The target is subunit F of a V-type ATP synthase from Anaerolineae, or possibly one domain of it.

Target sequence: MNKMIVITKSDQVDGFRLAGVDAIGVDDIETVEGLIKSWLKSREQVLLALDDGLFSMLDKDLVNKVYASDDLMLVTIPDRVMSGGENARRKQIYEMIRHATGVQIRFKGENNG

Starting nanobody: QVQLQESGGGLVQAGDSLRLSCAASGRTSTILVMGWFRQAPGKEREFVAASHYKTFYADSVKGRFTISRNNAKNTVYLQMNSLKPEDTAVYYCVASKIFSDRLVRSRDLYPYWGQGTQVTVSS

Co-folded model of the target and the binder:
């Protein structure tokens, strides 16, 4: 089963959820590290898209464990989604994830052909 | 673990072309980005190029060097055209299971390094 999860700050998470992306809003680094440790321990196959600011706060030993993992992949996403209307934000988030992951992802209800 | 092996280095004349190759072996299934750094004598290692969903280049090589990647073979290539004596360096292949646009030029993104291949460009 292929699982992709976004972790971003609580004030940014709704933008991802409105775009149809599984997202977790987190404001403290300890919660982010706990989630990563849990996924590493369970050996779940996860593509994690992590807010770039939160990524830069991660413990280096934990980052090294991600490097060693066969199951967890991590891409960073910008701290802030560029401004625009709700549809423009959705398209920007979709393109950001697609470009960062190299995977073509179509969101539910997308009809831009 | 991931092992990287470079090949294709050598001695060439200014203006010549050279193509480097780097094959990844071991646990390669989660490699997201591959690329190249170089180290000239007496200098720090510097970013040259990287390939993920798009390609990234150091300003000093844009237009002369082209990175390409064969994901099925876990191999990355660096085509180096219009070589200059300033391109003389040991060229290191690099790879990572983490990708970040902001950090793609940083050595800190890359835990995996090859042994290096010497490129010497004479005038």

The site centered on a strand, target L72 to T76, with helical residues F55, V66 and Y67 offering a hydrophobic patch and D52 and D70 offering negative charges. The nanobody's CDR3 lay along the strand, while CDR1 reached target D70 and M73, and CDR2 reached target H99 and A100.

All structures and binding outcomes here were computed, not measured. Numbering is sequential along each chain and follows no antibody scheme. Each trial started from the best design so far, called the parent.

## Trial 1: Y53E/I98A

Binder Y53 rested against target H99, and binder I98 sat among target F55, V66, Y67 and L74. Y53E/I98A likely disfavored complex formation, by prediction, and was dropped. No reliable pose emerged. Lost hydrophobic surface was a plausible cause, though neither mutation was isolated.

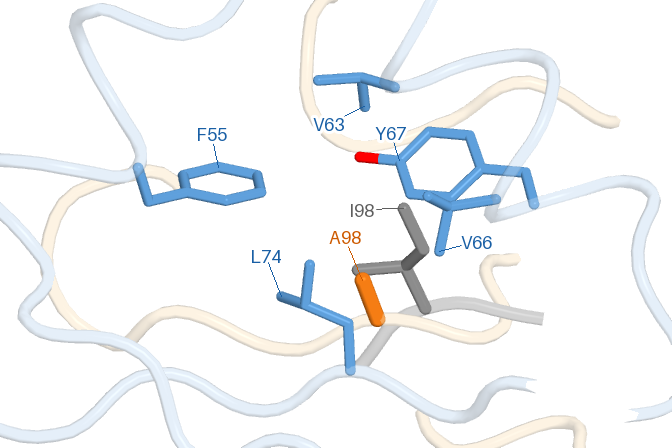
I98A, with the old side chain gray, the new one orange, and target F55, V66, Y67 and L74 blue. Here and below, any dashes link polar atoms that lie close in one sampled model; some don't hold up in repeat predictions, and the text doesn't count them.

## Trial 2: I98F

I98F put a ring where isoleucine had met the hydrophobic patch. The mutation was predicted to make the nanobody bind worse and was not kept. The complex could not be modelled confidently, but the rigid ring may have been too bulky.

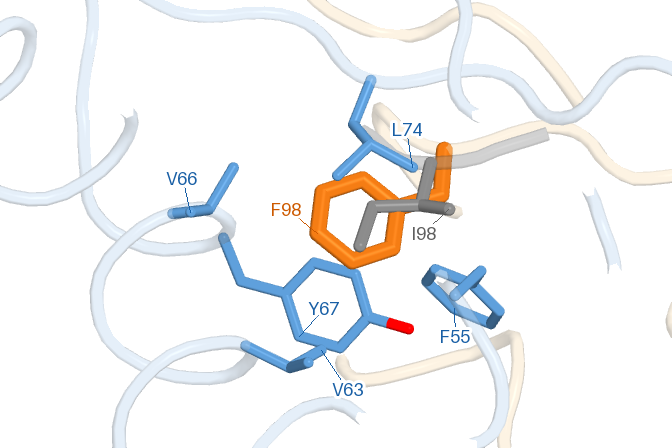
I98F beside target F55, V63, V66, Y67 and L74.

## Trial 3: Y53L/S100A

Y53L/S100A removed the ring touching target H99 and the hydroxyl bonded to target T76. The variant's predicted grip was looser, so the parent stayed. Its placement was uncertain, and either loss could have mattered.

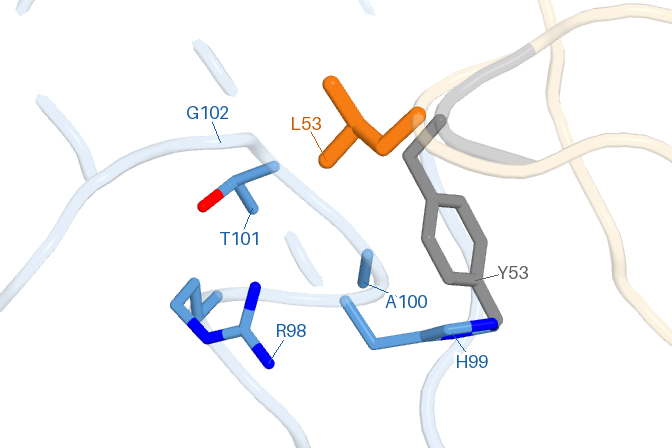
Y53L near target R98, H99 and A100.

## Trial 4: L32N/R102H

Binder L32 lay against target M73, and binder R102 formed a salt bridge with target D52. L32N/R102H was predicted to be detrimental to binding and was discarded. Without a dependable pose, weaker packing and a lost charge pair remained only candidate explanations.

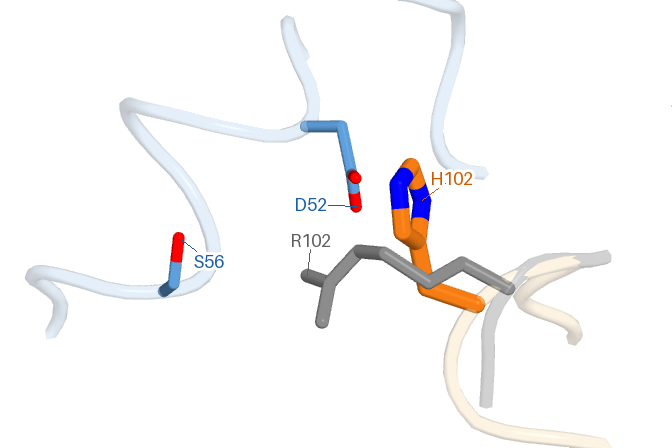
R102H, laid onto the parent's pose, near target D52 and S56.

## Trial 5: L109F

L109F enlarged a CDR3 residue whose backbone hydrogen-bonded to target Y67. The calculation suggested that this disfavored complex formation, and leucine stayed. No clear pose resulted, and the old contact did not explain the decline, since phenylalanine has the same backbone.

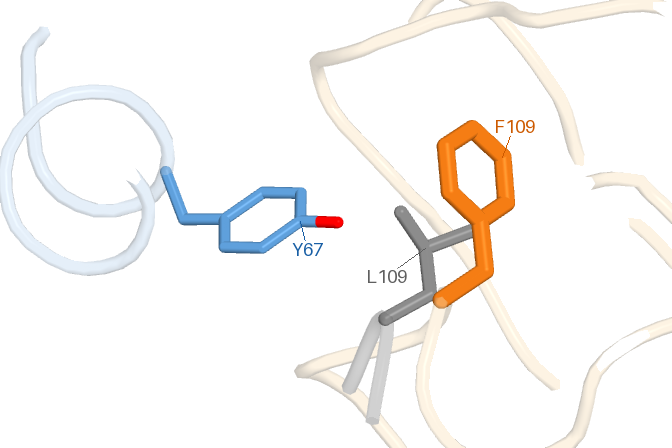
L109F beside target Y67.

## Trial 6: S100N

S100N placed an amide where serine had touched and hydrogen-bonded to target T76. The nanobody was expected to bind worse, so serine was retained. The binding geometry was unresolved; a larger side chain may have crowded the strand.

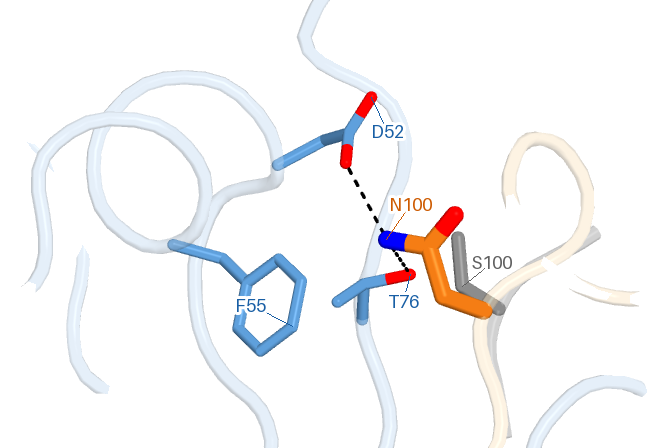
S100N with target D52, F55 and T76.

## Trial 7: I98Y

I98Y replaced the isoleucine among target F55, V66, Y67 and L74 with tyrosine. The modelled grip was far looser, and the mutation was dropped. No trustworthy pose appeared. Tyrosine fared worse than phenylalanine, perhaps because it added the cost of burying a hydroxyl to that of fitting a ring.

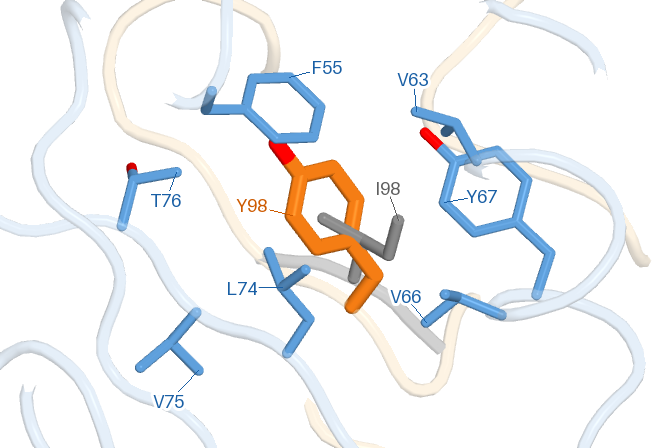
I98Y among target F55, V66, Y67, L74 and T76.

## Trial 8: L32Y/R102E

L32Y/R102E enlarged the residue touching target M73 and reversed the charge paired with target D52. The pair was predicted to harm binding and was set aside. The variant could not be placed reliably. Repulsion between acids, crowding by tyrosine, or both may have contributed.

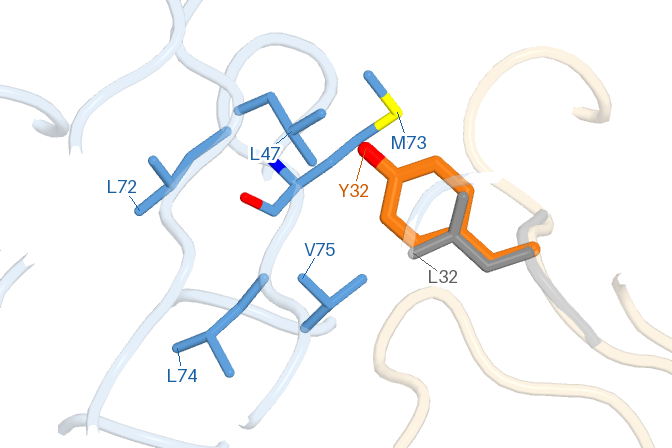
L32Y, laid onto the parent's pose, beside target L72 to V75.

## Trial 9: H52F/Y53G

In CDR2, H52 touched target A100 and hydrogen-bonded to its backbone, while binder Y53 leaned on target H99. H52F/Y53G likely favored complex formation, by a large computed margin, and the variant became the parent.

Binder F52 gave up the hydrogen bond but nestled against target V75, M96, H99 and A100; binder G53 only grazed H99. Broader hydrophobic packing plausibly helped, although the two mutations were not separated.

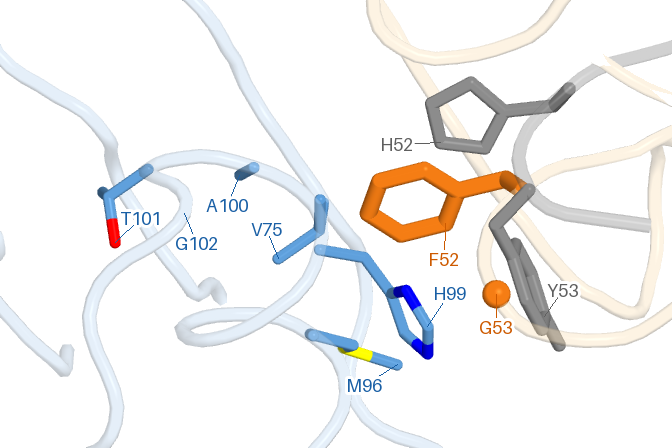
H52F/Y53G with target V75, M96, H99 and A100.

## Trial 10: I98M/S106E

I98M/S106E changed the isoleucine on the hydrophobic patch and a CDR3 serine lacking any stable target contact. The variant was predicted to bind worse and was not adopted.

Binder M98 kept target V66 and Y67 and reached V63, but left F55 and L74. Binder E106 found no lasting partner. The salt bridge from binder R27 to target D70 disappeared, as did the contacts of binder L32 and F52 with target A100. Unbranched methionine may have seated the loop less well, though the added charge could also have mattered.

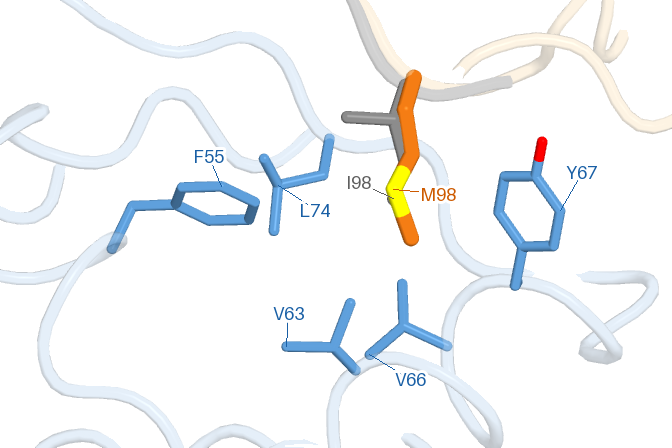
I98M against target F55, V63, V66, Y67 and L74.

## Trial 11: K97N

Binder K97, in CDR3, lay against target Y67, hydrogen-bonded to the backbone of target Y67 and S69, and paired its main chain with target L74. The K97N variant's predicted grip was far tighter, and it became the parent.

Asparagine kept the Y67 packing and L74 pairing but bonded instead to the backbone of target V66 and L72. Binder L109 lost its bond to Y67. A short amide, able to both donate and accept hydrogen bonds, probably suited this backbone better than flexible, charged lysine.

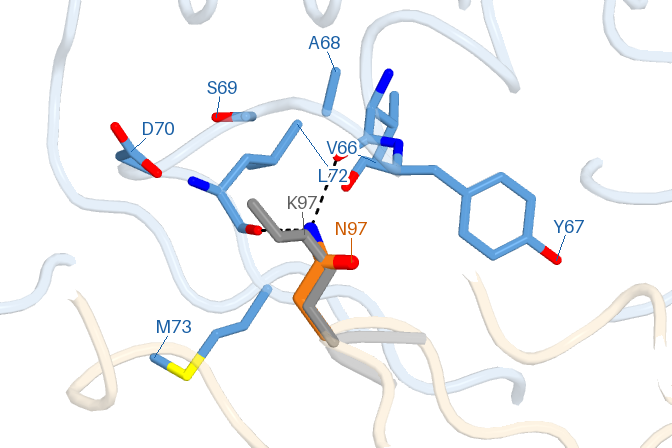
K97N beside target V66, Y67, S69 and L72.

## Trial 12: L32I/G53Y

Binder L32 touched target M73 and A100, while binder G53 hardly reached target H99. Applied to this parent, L32I/G53Y was predicted to benefit binding, and both mutations were carried forward.

Binder I32 met target M73 and V75. The restored Y53 lay along target Q92, E95, M96 and H99 and hydrogen-bonded to Q92. Bonds from binder Q1 and R102 to target A68 and S56, respectively, were lost. Tyrosine covered more of the helix than at the start, which may have outweighed those losses, but its share of the gain was not isolated.

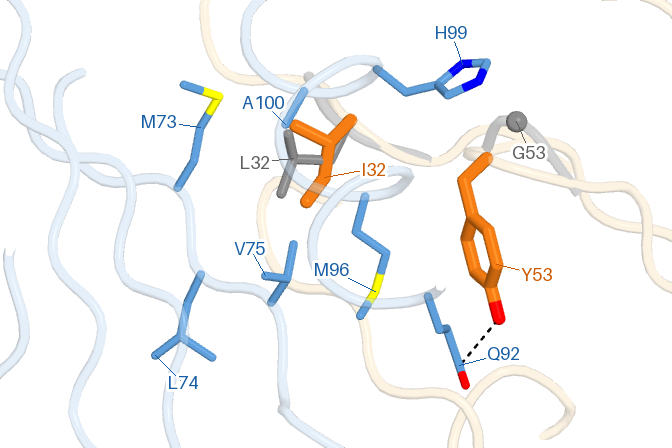
L32I/G53Y with target M73, V75, Q92, M96 and H99.

## Trial 13: F99T

Binder F99 paired its backbone with target L74 and T76 and rested on target M96. F99T was computed to disfavor complex formation and was dropped.

Threonine preserved the pairing but touched target V75 instead of M96, and binder F52 lost its packing on target A100. New hydrogen bonds from binder F52, S100 and R102 to target H99, T76 and S56, respectively, apparently could not replace the lost packing.

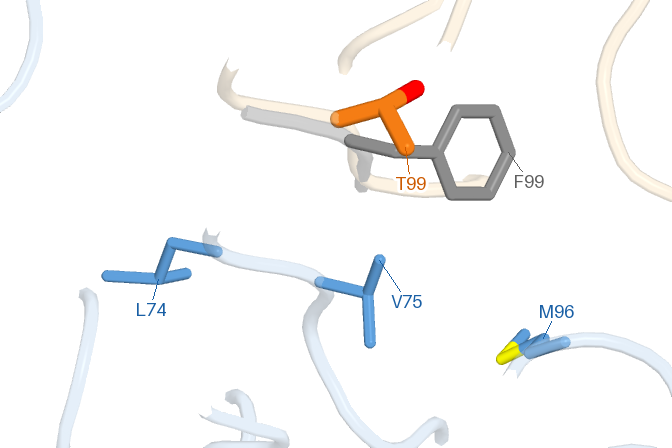
F99T near target L74, V75 and M96.

## Trial 14: S29I/L109P

Binder S29, in CDR1, brushed target D70 and M73, and binder L109 now only skimmed target Y67. S29I/L109P made the nanobody bind worse in the prediction, leaving the parent unchanged.

Binder I29 made only marginal contact with target Q45, D70 and M73. Binder P109 pressed against target Y67, but neighboring D108 lost its backbone bond to that tyrosine. Proline may have distorted the loop, while isoleucine seemed to find little to bury against.

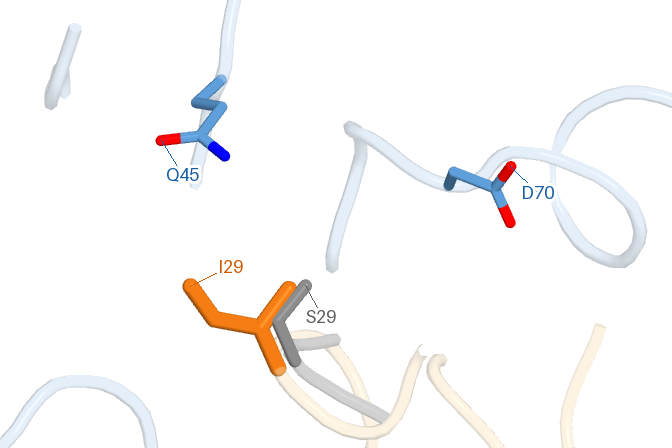
S29I near target Q45 and D70.

## Trial 15: R27Y/S100P

R27Y/S100P replaced the CDR1 arginine salt-bridged to target D70 and the serine touching target T76. The computed grip was far looser, and neither mutation was kept. No convincing pose emerged. Tyrosine could not supply the charge, and proline may have disturbed the adjacent strand pairing.

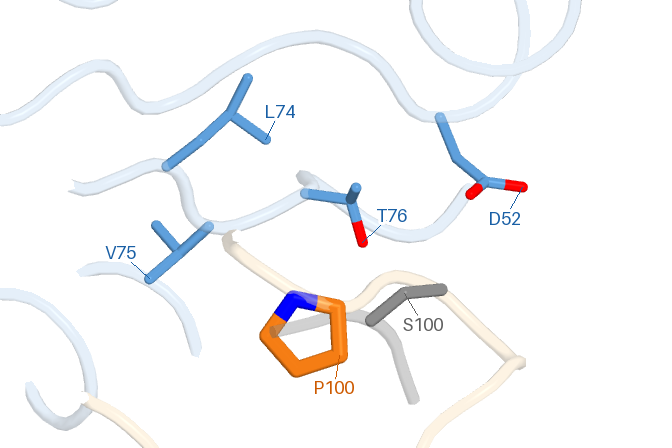
S100P, laid onto the parent's pose, beside target D52, L74, V75 and T76.

## Trial 16: I32T/I98V

Binder I32 contacted target M73 and V75, and binder I98 occupied the hydrophobic patch. I32T/I98V was predicted to be roughly neutral for binding, so the parent stayed.

Threonine kept target M73 but lost V75; valine kept target F55, Y67 and L74 but lost V66. Binder Q1 gained a backbone bond to target D70, and binder L109 settled against target Y67. These gains, along with the retained β-branching, may have offset the smaller side chains.

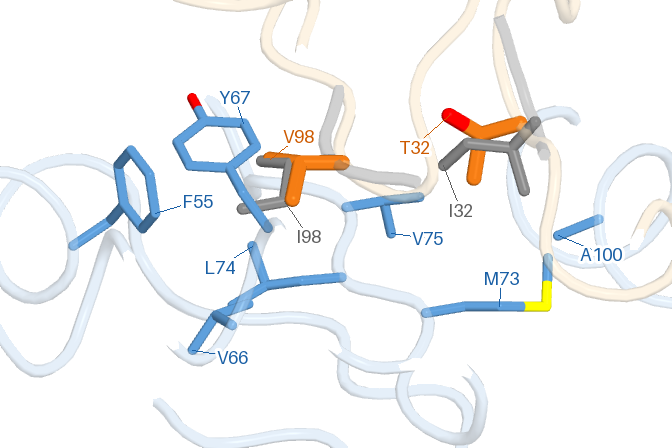
I32T/I98V with target F55, V66, Y67, M73, L74 and V75.

## The resulting design

The best design carried L32I/H52F/K97N, with Y53 restored. It was predicted to bind far better than the start, with a confidently modelled interface.

Final sequence: QVQLQESGGGLVQAGDSLRLSCAASGRTSTIIVMGWFRQAPGKEREFVAASFYKTFYADSVKGRFTISRNNAKNTVYLQMNSLKPEDTAVYYCVASNIFSDRLVRSRDLYPYWGQGTQVTVSS

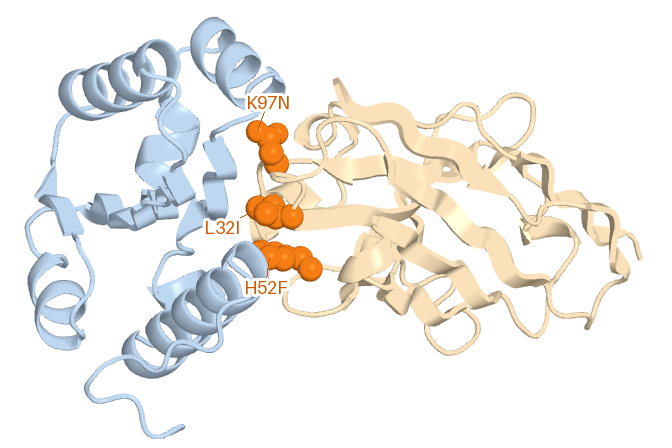
The final complex, with the target pale blue, the binder pale orange, and side chains that differ from the start as orange spheres.

## What the target wants

The predictions favored a CDR3 whose backbone at positions 97 and 99 paired with target L74 and T76. Asparagine at 97, bonding to the target's backbone, was the only mutation to help in isolation. Binder position 98 suited a branched aliphatic residue on target F55, V66, Y67 and L74, with valine tolerated alongside I32T. Phenylalanine was preferred at 99 and small serine at 100.

Around this core, the favored design placed binder F52 on target V75, M96, H99 and A100, binder Y53 along the helix to target Q92, and binder I32 on target M73 and V75. Binder R27 and R102 paired with target D70 and D52, respectively. These preferences rested on paired mutations and were less certain.

Single mutations argued against aromatics at binder 98, threonine at 99, asparagine at 100 and phenylalanine at 109. More tentatively, the predictions disfavored removing either arginine or placing proline at 100 or 109.